User: The target is a DUF952 domain-containing protein from the Terrabacteria group.

Target sequence: MSMILHIAYRAQWERGQAEGAYQAESLATQGFIHTSRPDQLLGVANAIFKGQTDLVLLYVDPGKVSAEIKYEVPSGSHEAFPHIYGLLSTSAVIKVVDFLPDDNGLFALPADLASPE

Starting nanobody, numbered sequentially along the chain: QVQLQESGGGLVQAGGSLRLSCAASGRTSSIFAYGWFRKAPGKEREFVAAIYWRSGTTYYADSVKGRFAFSRDNAKNTVYLQMNSLKPEDTAVYYCVAGDPWYGGIYDEKDYHYWGQGTQVTVSS

The two are predicted to dock like this:
């Protein structure tokens, strides 16, 4: 699967839908929007977003993203993450789901993101 | 903008303890993590400890693991660094930091956008 994922605050996604393009605060502060492969999602969610109930998960088709996508390794990591260097057109977002934690504040991988064999 | 105010530094004998505090104010809702870096004379600035704010997950430099404990008070927007079993090698200016380091990047000072003015910790032998 070539799909990449973005954890977004619901209000920011809704603003992006109204404007036709989504941006996260990291675009202004770091120059890119953070995304994850499916196998990277839960590590990010449970480390950074634990317990938050105002999130949606954006399913992004990288073939529809007009901005450059770079896979880059954060300092202190051995793992490259996809970075979108520009606004994310809402036409590149092919699915949006509520992304809610369990009673312990932890997230689970949505069933449709099970790794293909 | 986020403002960070450190307190709790000072002079202490080797083996003693100090607790550093860092109160955050301003637009803190975008902050993913808080941390502490330190700068000793003749050395490069180095990572000490950090916490992802929402999850409470903490990380420590190997040199302080087991001696320092990072904690938070959500109601006061304040983080604390409890420093026990202090050694002369811990002498440094300690900086409270805040930012949005991505997963795996919590050790990297470039991902912390807001820095306090620093508080001196001096450990005498």
């Amino acid at each position: 699967m070539s799909m990449i994922l973005h954890i977004a605050y619901r209000a920011q996604w809704e603003r992006g839908q109204a404007e036709g393009a989504y941006q996260a605060e990291s675009l202004a502060t770091q120059g890119f929007i953070h995304t994850s492969r499916p196998d990277q999602l839960l590590g990010v969610a449970n480390a950074i977003f634990k317990g938050q109930t105002d999130l949606v998960l954006l399913y992004v088709d990288p073939g529809k993203v007009s901005a450059e996508i770079k896979y880059e390794v954060p300092s202190g990591s051995h793992e490259a993450f996809p970075h979108i260097y520009g606004l994310l057109s809402t036409s590149a977002v092919i699915k949006v789901v509520d992304f809610l934690p369990d009673d312990n504040g932890l997230f689970a991988l949505p069933a449709d993101l099970a790794s293909p064999e | 903008q986020v403002q960070l105010q450190e307190s709790g530094g000072g002079l202490v004998q080797a083996g003693g303890s100090l607790r550093l505090s860092c109160a955050a104010s301003g637009r803190t809702s975008s902050i993913f993590a808080y941390g502490w870096f330190r700068k000793a004379p003749g050395k490069e600035r180095e990572f000490v400890a950090a916490i992802y704010w929402r999850s409470g997950t903490t990380y420590y430099a190997d040199s302080v693991k087991g001696r320092f404990a990072f904690s938070r008070d959500n109601a006061k927007n304040t983080v604390y660094l409890q420093m026990n079993s202090l050694k002369p090698e811990d002498t440094a200016v300690y900086y409270c930091v805040a930012g949005d380091p991505w997963y795996g990047g919590i050790y990297d000072e470039k991902d912390y956008h807001y820095w306090g003015q620093g508080t001196q910790v001096t450990v005498s032998s």

Advisor: All structures and binding effects here are computed estimates that only experiments could confirm.

User: What does D100E/Y103M do to the starting nanobody?

Advisor: The modelled interaction gets stronger, and this candidate becomes the reference. In CDR3, E100 keeps the hydrogen bond that D100 makes to target T29 and reaches the backbone of S26, despite approaching the like-charged E25. M103 covers the same target patch as the tyrosine, G43, V44 and A47, and adds F81. A flexible, nonpolar side chain plausibly suits that surface, but either change could supply the gain.

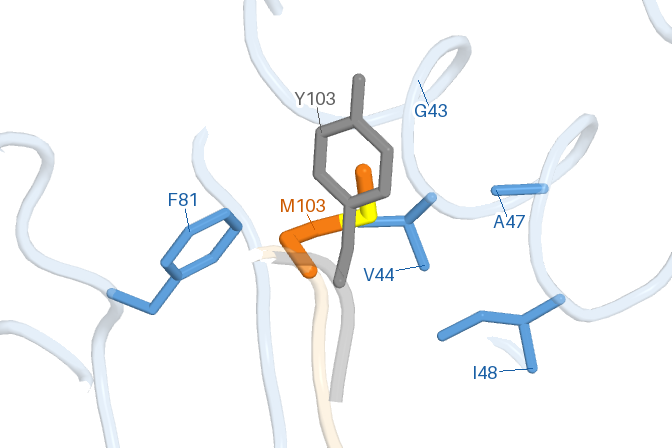
Y103M is shown with target G43, V44, A47, I48 and F81, with the old side chain gray, the new one orange and the target's residues blue. In every panel, a dashed line is a polar contact in that particular model; the discussion ignores those that don't recur across predictions.

User: How about R54N/E100D?

Advisor: The modelled interaction holds level, so the reference stays. In CDR2, N54 replaces the arginine's packing on target I48 with a hydrogen bond to its backbone, and also bonds to Q52. D100 leaves target E25 and S26 and bonds to T29 and Q30. The polar contacts are rearranged without a net benefit.

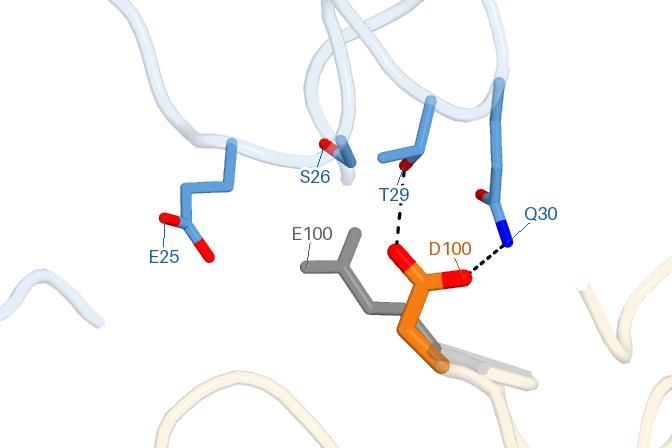
E100D is shown with target E25, S26, T29 and Q30.

User: And F32Y/D108N?

Advisor: Neither version has a clear predicted edge, and the reference stands. Y32 in CDR1 lies against target I48 and F49 just as the phenylalanine does, while N108 in CDR3 adds a hydrogen bond to target S75. Binder R54 gains a salt bridge to target D54, but binder S55 and M103 lose some packing, which may offset the gains.

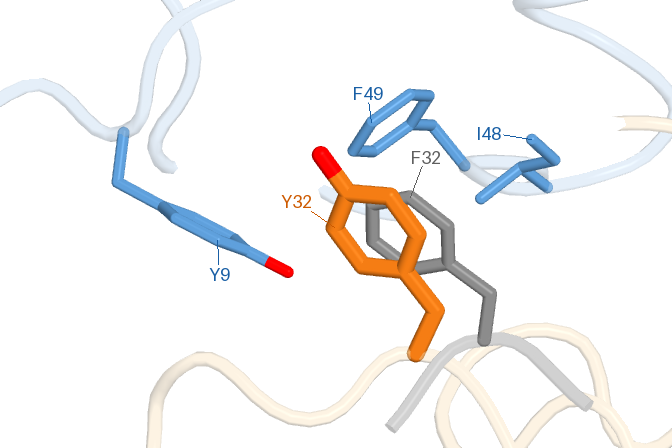
F32Y is shown with target Y9, I48 and F49.

User: What happens with F32H alone?

Advisor: The modelled interaction weakens, so the change is dropped. H32 still meets target I48 but loses F49, and binder S55 stops packing on target A47. A more polar ring is probably a poorer neighbor for this hydrophobic patch.

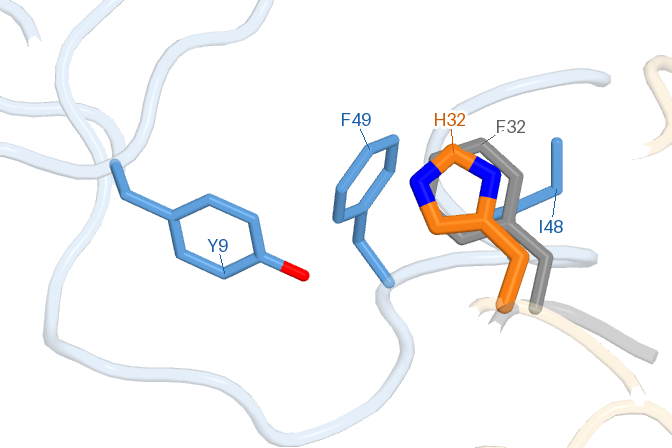
F32H is shown with target Y9, I48 and F49.

User: What about E100D/H113N?

Advisor: This candidate is predicted to interact more weakly and is set aside. D100 loses the glutamate's hydrogen bonds and only grazes target T29 and Q30. N113, also in CDR3, gives up most of the histidine's contact with T29. Shortening both side chains seems to loosen this edge of the interface, even though binder D111 gains a bond to target Q30.

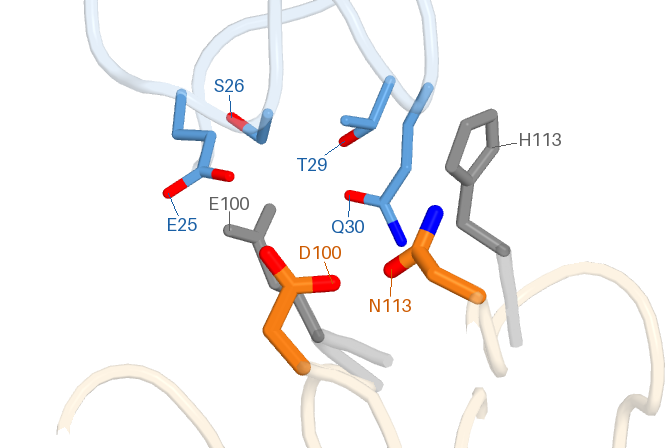
E100D/H113N is shown with target E25, S26, T29 and Q30.

User: How does E100D/M103F fare?

Advisor: The modelled interaction gets much weaker, and the reference is kept. No reliable bound arrangement emerges to compare with E100's hydrogen bonds or M103's packing. Since D100 is tolerated alongside R54N, suspicion falls on the phenylalanine or the combination. Ring size alone is a poor explanation, because the starting nanobody has tyrosine there.

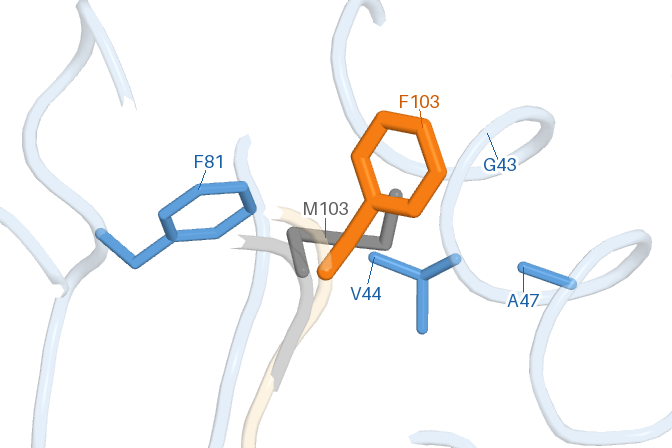
M103F is shown with target G43, V44, A47 and F81.

User: What comes of Y52M/D108I?

Advisor: Predicted binding is essentially unchanged, so neither change is carried forward. In CDR2, M52 keeps the tyrosine's contact with target I48 but not A47, and binder S55 loses its hold on A47 too. I108 rests on target S75 as the aspartate does, suggesting that this position needs no charge. New CDR3 contacts with target P74 and S75 may make up for the losses.

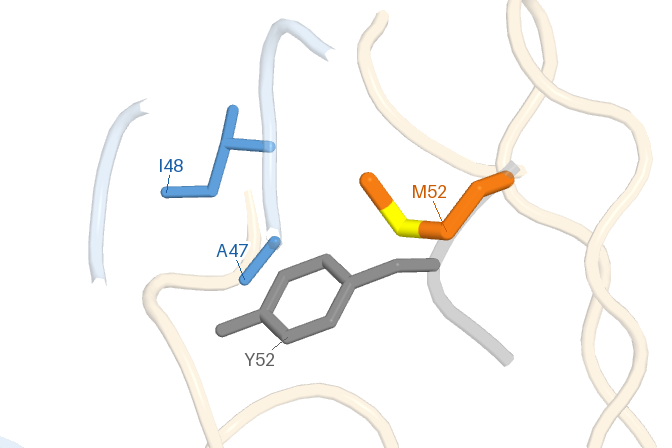
Y52M is shown with target A47 and I48.

User: And Y52V/G104M?

Advisor: A much weaker modelled interaction rules this candidate out, and its placement on the target is uncertain. Valine may be too short to cover target A47 and I48 as Y52 does. Methionine adds bulk in CDR3 where G104 only brushes target P74, S75 and S77. The two effects cannot be separated.

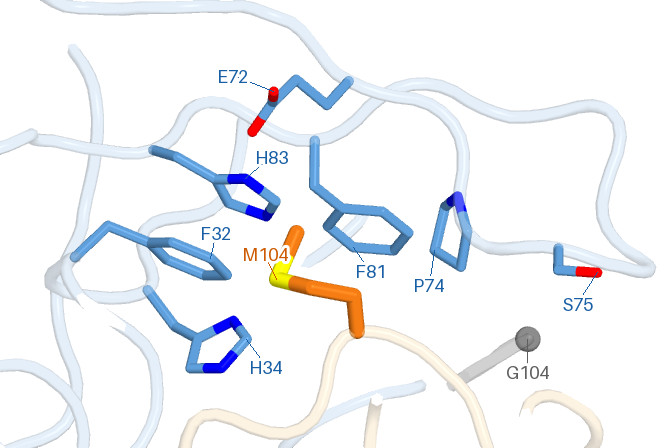
G104M is laid onto the earlier design's pose, with target F32, H34, E72, P74, S75, F81 and H83.

User: What does Y52S do by itself?

Advisor: It greatly weakens the modelled interaction and is discarded. There is again no dependable bound structure, but this time a single change is responsible. The likely reason is that small, polar serine cannot replace the tyrosine's packing on target A47 and I48.

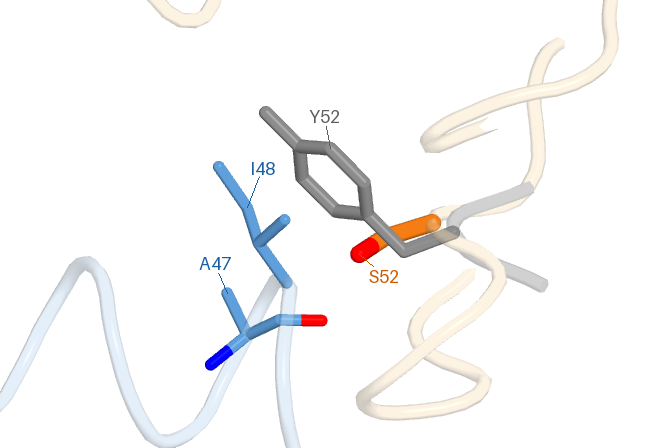
Y52S is laid onto the earlier design's pose, with target A47 and I48.

User: How about Y52W/S55A?

Advisor: The modelled interaction becomes much stronger, making this the new reference. W52 presents a broader ring to the same target residues, A47 and I48. Nearby in CDR2, A55 keeps the serine's contact with target K50 but gives up A47, including a backbone hydrogen bond. CDR3 also adjusts: W102 reaches target P74, M103 trades F81 for I48, and G105 forms a backbone hydrogen bond with S75. Fuller hydrophobic coverage is a plausible cause, though the credit belongs to the pair.

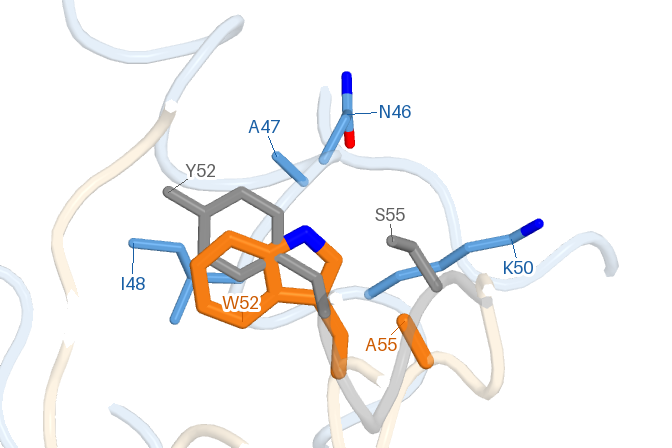
Y52W/S55A is shown with target N46, A47, I48 and K50.

User: What is the effect of R27N?

Advisor: It leaves the modelled interaction about where it is, and the reference keeps R27. That CDR1 arginine forms a salt bridge with target E25, which the asparagine hardly reaches. The bridge apparently adds little, as is common for charge pairs exposed to water.

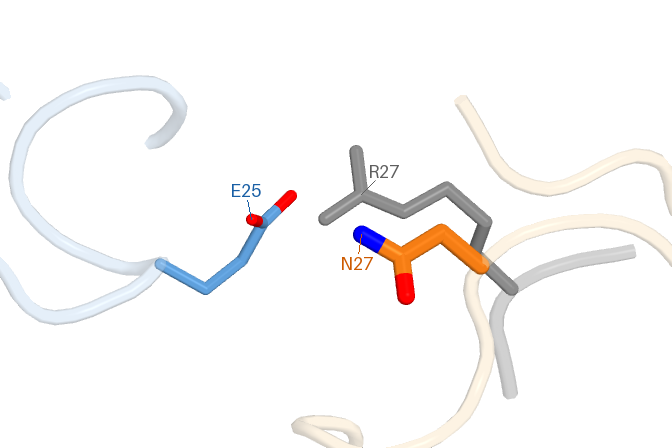
R27N is shown with target E25.

User: And A55M/Y114I?

Advisor: Here the modelled interaction is far weaker, so both changes are dropped. M55 touches target A47 as well as K50, but binder M103 loses target I48. At the end of CDR3, I114 makes no lasting contact where the tyrosine skims target E25 and T29. These shifts hardly explain so large a loss, though crowding at binder position 55 or a disturbed CDR3 is possible.

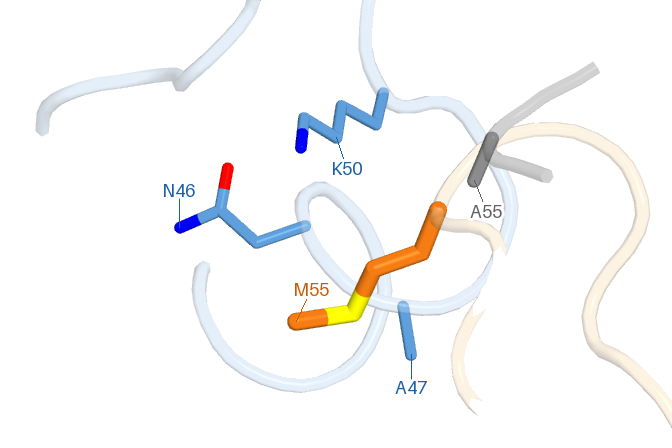
A55M is shown with target N46, A47 and K50.

User: What about G105D/D108E?

Advisor: Predicted binding weakens sharply, with no trustworthy pose, and the reference remains. Binder G105 bonds backbone to backbone with target S75, and D108 hydrogen-bonds to the same serine. Glycine allows bends that other residues resist, so replacing it may distort the loop, but E108 could also contribute.

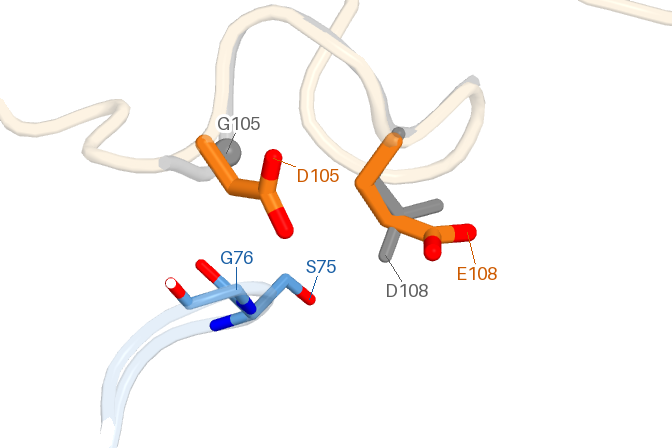
G105D/D108E is laid onto the earlier design's pose, with target S75 and G76.

User: How does F32L compare?

Advisor: It strengthens the modelled interaction and becomes the reference. L32 itself makes less contact, losing target F49 and only brushing I48. Elsewhere, binder S29 gains a hydrogen bond to target E25, binder R54 packs on target Y9, and binder E100 stops pressing on the like-charged E25, although binder H113 loses target T29. A compact, nonpolar side chain may let the loops settle more favorably. This also suggests that losing F49 is not by itself the trouble with H32.

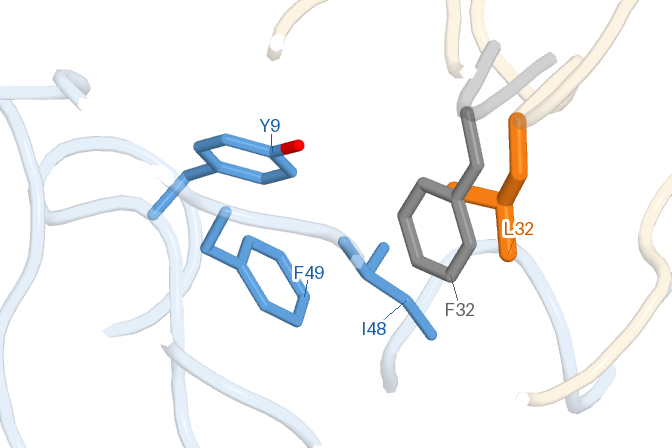
F32L is shown with target Y9, I48 and F49.

User: And G104E/D108Y?

Advisor: The modelled interaction is stronger with this pair, which joins the reference. E104 lies against target G76 and S77, whereas the glycine only skims S75 and G76. Y108 gives up the aspartate's hydrogen bond but packs on both S75 and G76. Together they cover more of this target loop, which probably explains the gain, and binder position 104 evidently has room for a side chain.

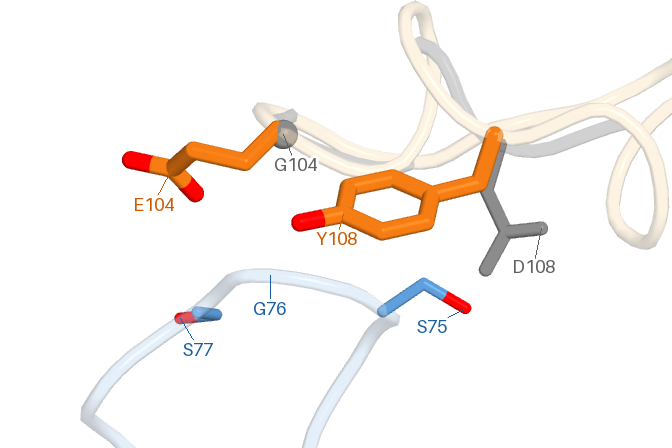
G104E/D108Y is shown with target S75, G76 and S77.

User: What does E100D/M103F do on this reference?

Advisor: Once again the modelled interaction is much weaker, and the candidate is not kept. D100 hydrogen-bonds to target T29 and Q30, and F103 covers G43, V44 and A47 as the methionine does. The losses lie elsewhere: binder W102 leaves target F81, and binder R54 loses a backbone bond with target Q52. The rigid ring may displace its neighbors, but that is an inference from a paired change.

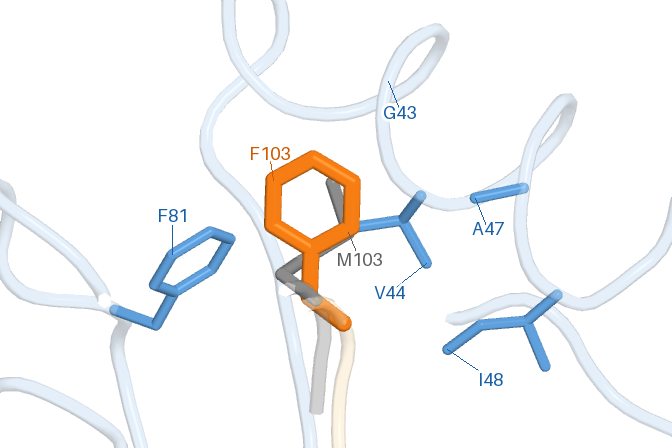
M103F is shown with target G43, V44, A47, I48 and F81.

User: Which design comes out best overall?

Advisor: It is the reference carrying F32L/Y52W/S55A/D100E/Y103M/G104E/D108Y. Its modelled interaction is much stronger than the starting nanobody's, and its interface is predicted with confidence.

Its sequence is: QVQLQESGGGLVQAGGSLRLSCAASGRTSSILAYGWFRKAPGKEREFVAAIWWRAGTTYYADSVKGRFAFSRDNAKNTVYLQMNSLKPEDTAVYYCVAGEPWMEGIYYEKDYHYWGQGTQVTVSS

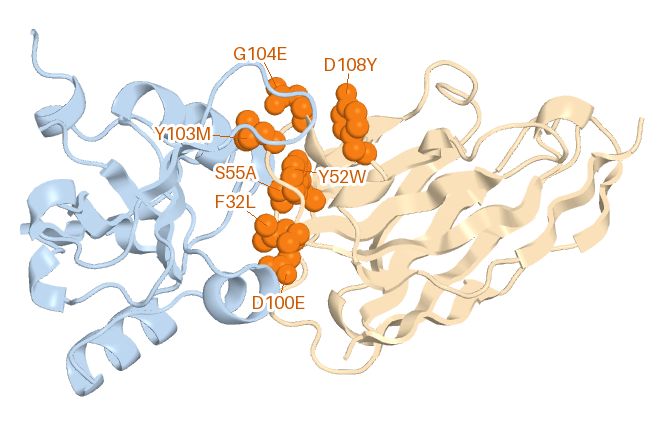
The whole final complex is shown with the target pale blue, the binder pale orange and the side chains that differ from the start as orange spheres.

User: What does this target want from a binder?

Advisor: The predictions favor broad nonpolar coverage of target G43, V44, A47 and I48. On the binder, that means a large side chain at 52, best as tryptophan paired with A55, and a flexible methionine at 103. Binder W102, never varied here, spans target H34, V44, I48, P74 and F81. At binder position 32, compact leucine does better than the rings.

Around that core, the favored design uses polar contacts, with binder E100 bonding to target T29 and binder R54 engaging target Y9, Q52 and D54, though shorter polar residues at these positions can do about as well. Target S75, G76 and S77 are best met by binder E104 and Y108, with G105 retained for its backbone bond.

The predictions argue against small residues at binder position 52, histidine at 32, and the pairs E100D/M103F, E100D/H113N, A55M/Y114I and G105D/D108E. Added hydrogen bonds or salt bridges do not reliably strengthen the modelled interaction, and how the loops fit together appears to matter more.